Our target is the S1 motif domain of Dis3, the RNA-degrading exonuclease of the exosome complex in Schizosaccharomyces pombe. The site is a surface of strands and adjoining loops, where aromatic and aliphatic side chains mix with a few charges.

The target sequence: GQALKGGVAEEDAYVIKVFKNGFVVFIARFGLEGIVYTKSLSSVLEPNVEYVEDEYKLNIEIRDQPKPQTVQIQMFQQVRVRVTTVRDEHSGKQKVQITLV

The starting binder, an antibody Fv: VH: EVQLVQSGAEVKKPGESLKISCKGSGYSFTNHLMGWVRQMPGKGLEWMGMILPFPGFSYYSEKFKVQVTISADKSISTAYLQWSSLKASDTAMYYCARLAFVKSLAVDYWGQGTLVTVSS VL: DIVMTQTPLSLSVTPGQPASISCRSSQSLDLEYGNLRLHWYLQKPGQSPQLLIYEASKRFSGVPDRFSGSGSGTDFTLKISRVEAEDVGVYYCMQGTQVGRTFGQGTKVEIK

Predicted starting complex, target first:
Amino acid sequence: GQALKGGVAEEDAYVIKVFKNGFVVFIARFGLEGIVYTKSLSSVLEPNVEYVEDEYKLNIEIRDQPKPQTVQIQMFQQVRVRVTTVRDEHSGKQKVQITLV
Amino acid sequence: EVQLVQSGAEVKKPGESLKISCKGSGYSFTNHLMGWVRQMPGKGLEWMGMILPFPGFSYYSEKFKVQVTISADKSISTAYLQWSSLKASDTAMYYCARLAFVKSLAVDYWGQGTLVTVSS
Amino acid sequence: DIVMTQTPLSLSVTPGQPASISCRSSQSLDLEYGNLRLHWYLQKPGQSPQLLIYEASKRFSGVPDRFSGSGSGTDFTLKISRVEAEDVGVYYCMQGTQVGRTFGQGTKVEIK
Repeated sequence: GQALKGGVAEEDAYVIKVFKNGFVVFIARFGLEGIVYTKSLSSVLEPNVEYVEDEYKLNIEIRDQPKPQTVQIQMFQQVRVRVTTVRDEHSGKQKVQITLV
Repeated sequence: EVQLVQSGAEVKKPGESLKISCKGSGYSFTNHLMGWVRQMPGKGLEWMGMILPFPGFSYYSEKFKVQVTISADKSISTAYLQWSSLKASDTAMYYCARLAFVKSLAVDYWGQGTLVTVSS
Repeated sequence: DIVMTQTPLSLSVTPGQPASISCRSSQSLDLEYGNLRLHWYLQKPGQSPQLLIYEASKRFSGVPDRFSGSGSGTDFTLKISRVEAEDVGVYYCMQGTQVGRTFGQGTKVEIK
């Protein structure tokens, strides 16, 4: 893969697969795929997730705030993602984490 | 019906430039990657690279990275493969190849091929 | 680049007999989210290639059920349970992981 400056980058990406607990994006600048888990969309409370399989959609309610925020993810949607490199505590190896911006 | 129609055969001399085309129809052009594959006479298939037509990022195999340019014009659903200076070793059949995200980026449709002959 | 090695490179088959083609990758093609980026193509004489099997084992639309694919990791197999005259041509495996995209060398299938 390509090196990340400072270990962090914000990139345009496209949703190419949807499943119960996440979705896969194609990161346009790098031509690479990565997974985004719904858990990564909140820091305090687990999000409420409705998976609409017939429509290849996730309806995600983020409950970290007094007022819930709703995110809809569907096949072929363009999203912005944050790509970071982190060190796996167990292996010591670097891996890539992808979250929505 | 998905169709990929390539420009016609070319006979060129070394040092000349060339741009061949592949027009896609019957699908959403910007929702698929378009690849290019070389087949030298009597040889197997070689992946050259691909393009995401919008916003226009191209991705090359290392072998071809400096030898060709892959581009697209989404307004006419057409992808291009281009050489600035042809060599005799560029003589080959060139296929455009549609990649489908829903099939894990398998090539699900191929163009008919464009034969490029480069000789003195 | 991931090197894809096919065996055999040439296969001569009596009509109605089975055929088996192996494809080995230099690195595992397994992905965290489970989708295998291993695909099989047939190029009949004088034609463009055509998709047979995607994701190692899924038949493309219109492909007869005598074609089946299997495998994971580094070892993949395409099987034809009963070779017919229309199956003549060159078979290619292809990987499309994040490291790049590469084809195997091809396996020429002929009728005896």

Antibody residues are marked HC for the heavy chain or LC for the light chain, and unmarked ones belong to the target. Numbering runs sequentially along each chain. All structures and outcomes here are computed, so every effect on binding is a prediction. Each design edits the best one so far, which we call the parent.

At the start, the heavy chain covers Tyr14, Ile16, Phe26, Met75, Phe76 and the stretch from Ala28 to Gly31. The light chain meets Lys17, Val24, Glu33, Ile35 and Tyr37.

## Design 1

HC Tyr59Val with HC Phe101Met gives a large predicted loss. In the parent, HC Tyr59 of CDR-H2 lies against Phe26, Ala28, Phe30 and Gly31 and hydrogen bonds to the Ala28 backbone. HC Phe101 of CDR-H3 covers Ile16, Phe26 and Phe76. Removing both rings probably costs too much nonpolar contact, but the variant cannot be placed reliably on the target, so its own contacts are unknown.

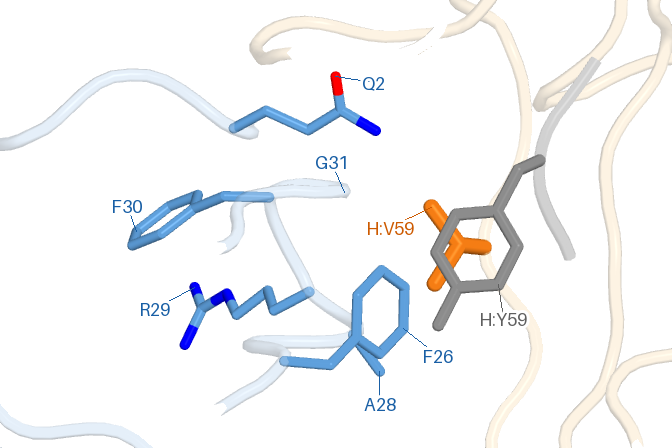
HC Tyr59Val near Phe26 and Ala28 to Gly31, with the old side chain gray, the new one orange and target residues blue. Throughout, dashed lines are the polar contacts of just the one model drawn; the description keeps to bonds found in a majority of the models.

## Design 2

HC Phe57His and HC Val102Ala are disfavored by the calculation. In CDR-H2, histidine keeps the phenylalanine's contacts with Ala28 and Arg29. In CDR-H3, valine reaches Met75 and Phe76, while the smaller alanine only grazes Met75. Elsewhere, HC Val102's distant partners in the light chain lose ground: LC Tyr33 drops its hydrogen bond to Glu33, and LC Asn35 its packing against Lys17. The cost may be spread across the interface.

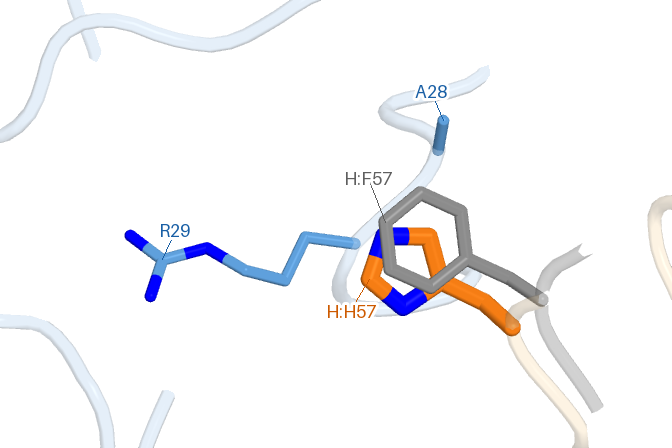
HC Phe57His beside Ala28 and Arg29.

## Design 3

With HC Phe57Ile and HC Phe101Leu, the design is far inferior by the score. Both positions stay hydrophobic, but branched side chains replace the flat rings against Ala28 and Arg29 and over Ile16, Phe26 and Phe76. No dependable binding mode emerges, which suggests that hydrophobicity alone is insufficient at one or both positions.

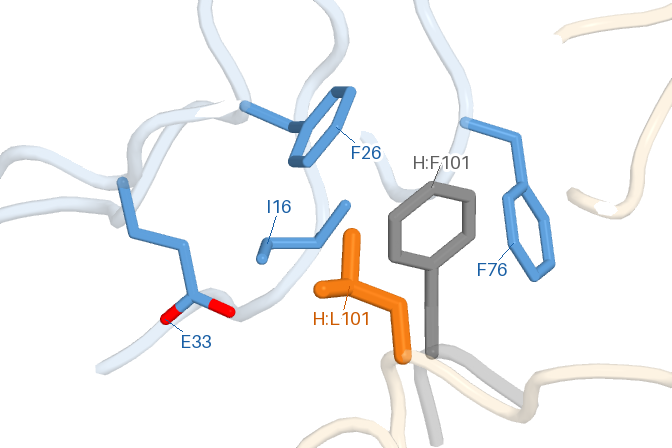
HC Phe101Leu, overlaid on the parent's pose, near Ile16, Phe26 and Phe76.

## Design 4

The calculation strongly disfavors LC Asn35Arg with LC Gln98Lys. In the parent, LC Asn35 of CDR-L1 hydrogen bonds to Lys17, and LC Gln98 of CDR-L3 to the Glu33 backbone. The variant's placement is uncertain. Repulsion between arginine and Lys17 is plausible, as is the loss of the glutamine's backbone bond.

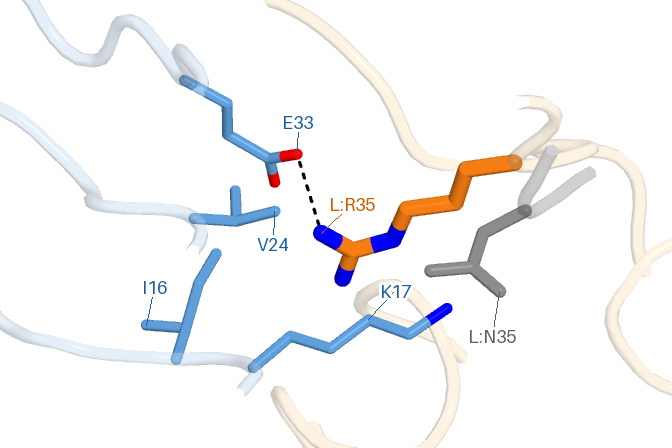
LC Asn35Arg near Lys17, Val24 and Glu33.

## Design 5

HC Tyr59Phe and LC Tyr33Thr bring a large predicted loss. The first edit removes the hydroxyl available to the Ala28 backbone. The second removes a CDR-L1 side chain that rests on Val24 and Ile35 and hydrogen bonds to Glu33. Either could matter, and there is no trustworthy model of the complex to help us choose.

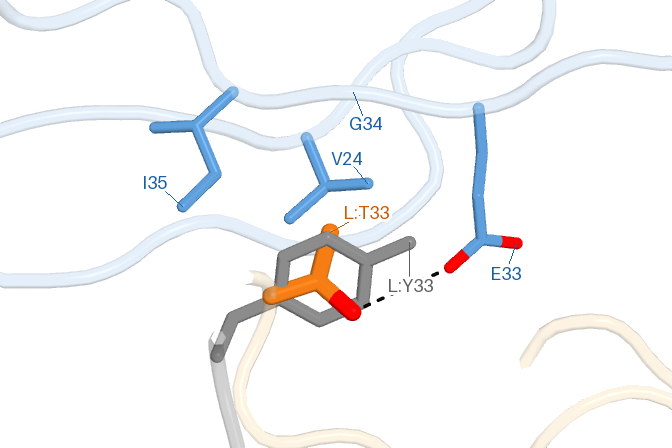
LC Tyr33Thr with Val24, Glu33 and Ile35.

## Design 6

Pairing HC Phe57Val with LC Gln98Thr is heavily disfavored by the calculation. Both replacements are short and branched, and may fail to reach where the originals do: Ala28 and Arg29 for the ring, Glu33 for the glutamine. That remains a guess, since the antibody finds no convincing position.

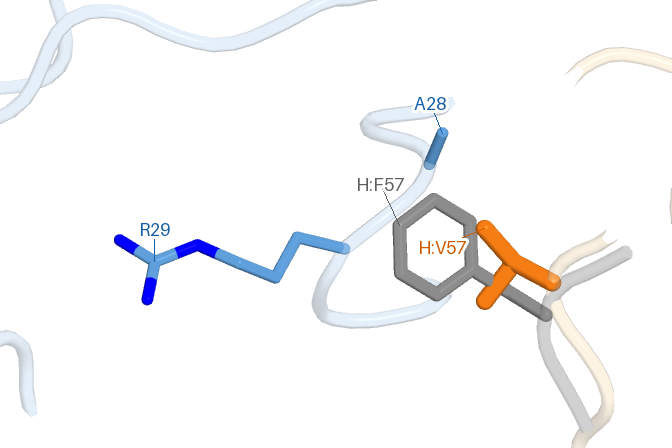
HC Phe57Val next to Ala28 and Arg29.

## Design 7

HC Tyr59Val returns, now with HC Phe101Tyr, and the result is far inferior by the score. Again the pose is unresolved. Keeping a ring at HC 101 does not rescue the design, which casts suspicion on the valine and the missing cover over Phe26 and the Ala28 loop. Still, a new hydroxyl among Ile16, Phe26 and Phe76 could carry its own cost.

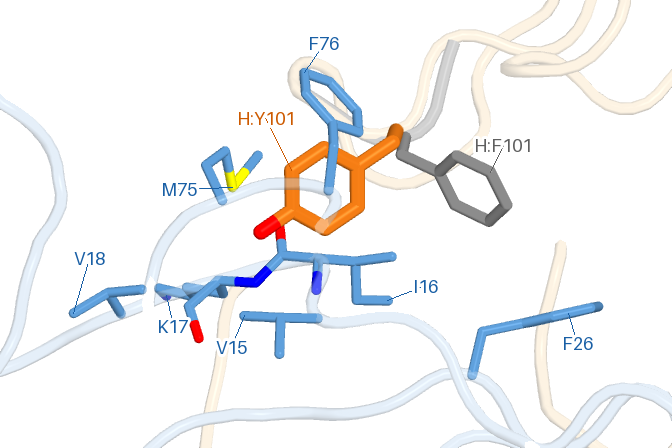
HC Phe101Tyr, superimposed on the parent's pose, among Ile16, Phe26, Met75 and Phe76.

## Design 8

HC Asn31His with LC Asn35Asp gives a predicted gain, and this becomes the parent. In CDR-H1, histidine settles against Phe76, which asparagine only skims. Aspartate turns the hydrogen bond with Lys17 into a salt bridge, a charge match consistent with arginine's poor showing in design 4. Meanwhile HC Pro55 gains contact with Tyr14, HC Phe54 loses its backbone hydrogen bond to Tyr14, and HC Phe101 leaves Phe76. We cannot divide the credit between the edits.

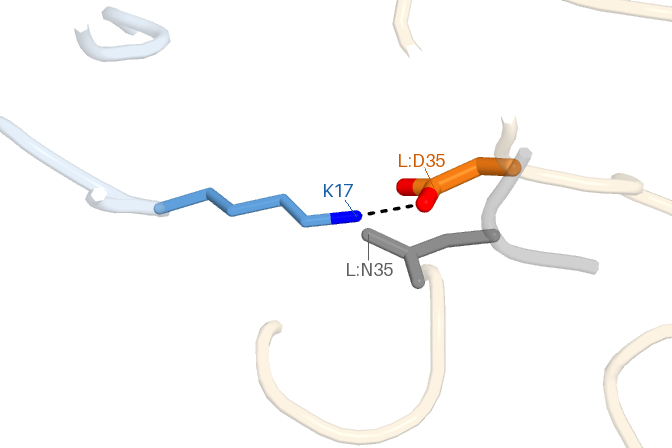
LC Asn35Asp beside Lys17.

## Design 9

HC Phe101Ile and LC Tyr33Leu make a design inferior by the score. Isoleucine keeps Ile16 and picks up Met75 and Phe76, but gives up Phe26. Leucine touches Glu33 and Gly34, without the tyrosine's hydrogen bond or its hold on Val24 and Ile35. The contacts of HC His31 with Phe76 and HC Pro55 with Tyr14 also disappear. Broad rings seem to span these strands better.

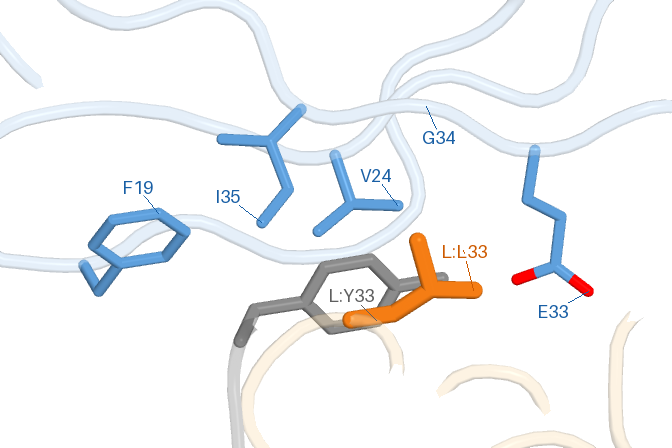
LC Tyr33Leu near Val24, Glu33, Gly34 and Ile35.

## Design 10

HC Phe57Ile with LC Gly96Ser is about level by the score, so the parent stays. Isoleucine retains Ala28 and drops Arg29, while LC 96 in CDR-L3 has no lasting target contact either way. The ring at HC 57 looks dispensable here. That points toward HC Phe101Leu as the trouble in design 3, although the parent differs.

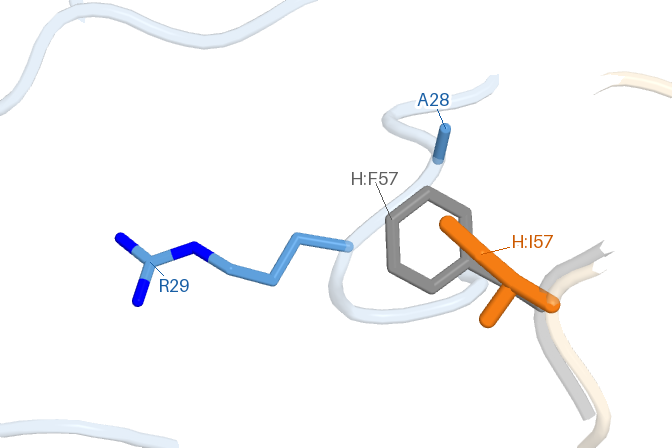
HC Phe57Ile with Ala28 and Arg29.

## Design 11

For HC Leu52Phe and HC Tyr59Phe, both in CDR-H2, we get a predicted loss. HC Phe52 keeps the leucine's contacts with Tyr14 and Phe26 but loses Ala28. HC Phe59 lies against Arg29, Phe30 and Gly31, having lost Phe26, Ala28 and the backbone hydrogen bond. HC Phe101 regains Phe76, evidently without making up the difference. The tyrosine hydroxyl may be what holds its ring in place.

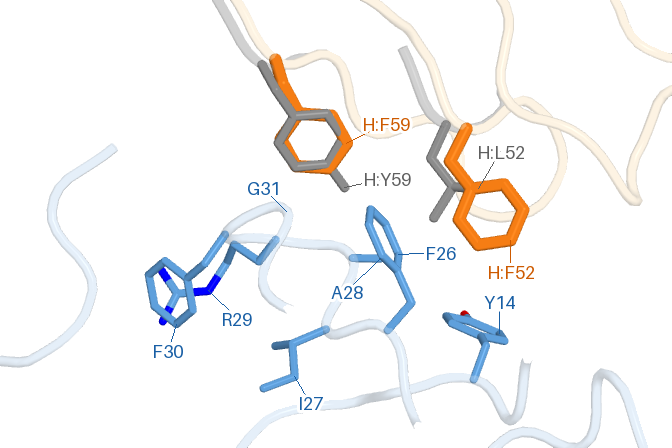
HC Tyr59Phe and HC Leu52Phe with Tyr14 and Phe26 to Gly31.

## Design 12

The calculation disfavors HC His31Met with LC Tyr33Asn. Methionine still meets Phe76. Asparagine touches Phe19 but gives up Val24, Ile35 and the hydrogen bond to Glu33, and HC Pro55 parts from Tyr14. Every design with a smaller residue at LC 33 has fared worse, so that edit is the likelier cause.

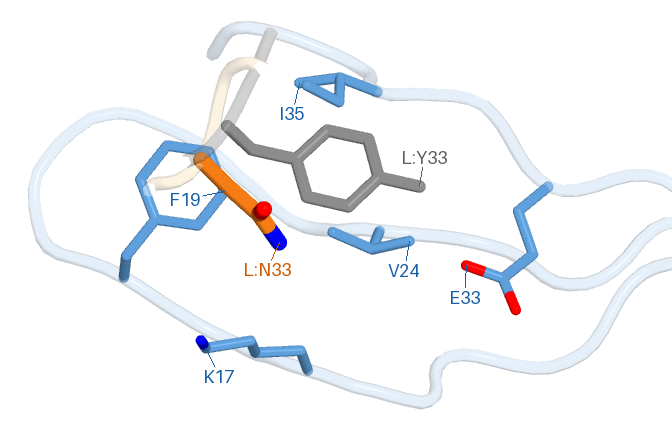
LC Tyr33Asn near Phe19, Val24, Glu33 and Ile35.

## Design 13

HC Leu52Phe returns, now with HC Phe54Gln, and the result is superior by the score. Both edits carry forward. HC Phe52 again trades away Ala28 while keeping Tyr14 and Phe26, suitable neighbors for an aromatic ring. Also in CDR-H2, glutamine lies against Tyr14, which HC Phe54 hardly reaches, and HC Phe101 recovers Phe76. Since design 11 shares this parent and HC Leu52Phe, the partner edit makes the difference: the glutamine may help, losing the hydroxyl may hurt, or both.

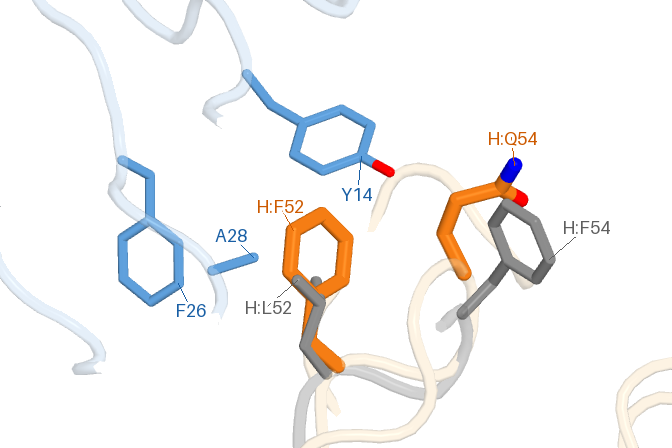
HC Leu52Phe and HC Phe54Gln with Tyr14, Phe26 and Ala28.

## Design 14

HC Val102Lys and LC Tyr33Trp are favored by the calculation, giving a new parent. Valine by now only brushes Met75, whereas the longer lysine lies against Met75 and Tyr56, with no salt bridge seen. Tryptophan keeps the tyrosine's current contacts with Phe19, Val24 and Ile35 and spreads over Glu33 and Gly34, though the Glu33 hydrogen bond goes. LC Glu32 also gains contact with Ile35. Wider coverage plausibly explains the gain, and either edit could supply it.

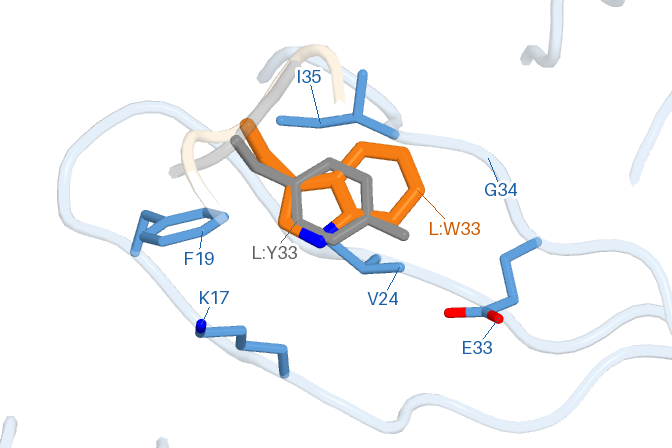
LC Tyr33Trp among Phe19, Val24, Glu33, Gly34 and Ile35.

## Design 15

HC Val107Ile with LC Gln98Thr leaves the prediction essentially unchanged, and neither edit is kept. HC 107 in CDR-H3 makes no consistent target contact before or after. Threonine loses the glutamine's bond to the Glu33 backbone and only skims Leu32 and Glu33. The contacts do not explain why this costs so little. The tolerance hints that HC Phe57Val matters more in design 6, though on a different parent.

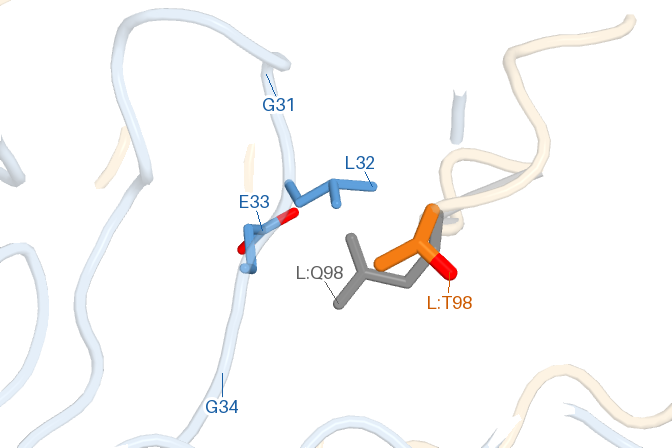
LC Gln98Thr beside Leu32 and Glu33.

## What the target wants

Design 14 is the best overall, with a large predicted gain over the start and a confidently modeled interface. It carries HC Asn31His, HC Leu52Phe, HC Phe54Gln, HC Val102Lys, LC Tyr33Trp and LC Asn35Asp.

Its sequence: VH: EVQLVQSGAEVKKPGESLKISCKGSGYSFTHHLMGWVRQMPGKGLEWMGMIFPQPGFSYYSEKFKVQVTISADKSISTAYLQWSSLKASDTAMYYCARLAFKKSLAVDYWGQGTLVTVSS VL: DIVMTQTPLSLSVTPGQPASISCRSSQSLDLEWGDLRLHWYLQKPGQSPQLLIYEASKRFSGVPDRFSGSGSGTDFTLKISRVEAEDVGVYYCMQGTQVGRTFGQGTKVEIK

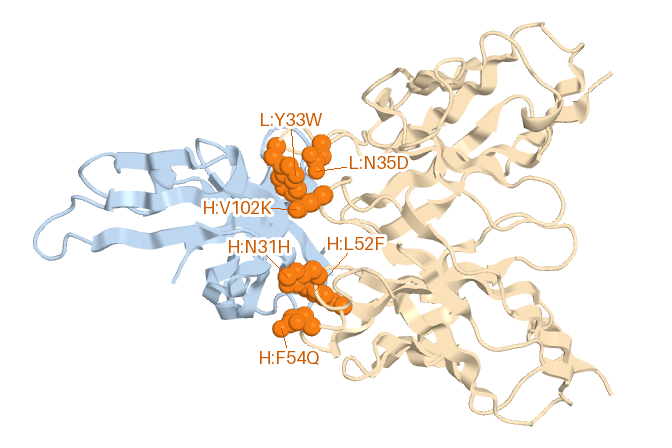
The final complex, with the target pale blue, the binder pale orange and side chains that differ from the start as orange spheres.

Because the edits come in pairs, preferences at single positions are inferences. The predictions favor broad aromatic cover: HC Tyr59 on Phe26 and the Ala28 loop, with its backbone hydrogen bond; HC Phe101 on Ile16, Phe26 and Phe76; and LC Trp33 across Phe19, Val24 and Glu33 to Ile35. Around these, they favor an acid at LC 35 facing Lys17, histidine at HC 31 against Phe76, phenylalanine and glutamine together at HC 52 and HC 54 beside Tyr14, and a long side chain at HC 102 reaching Tyr56 and Met75.

HC Leu33 on Phe26, the LC Arg37 salt bridge to Glu33 and the LC Glu32 hydrogen bond to Tyr37 also support the modeled interface, but are untested. Isoleucine at HC 57 and threonine at LC 98 appear tolerated on the later parents. The predictions disfavor designs that remove the rings at HC 59, HC 101 or LC 33, drop the HC Tyr59 hydroxyl, shorten HC 102, or set a positive charge opposite Lys17.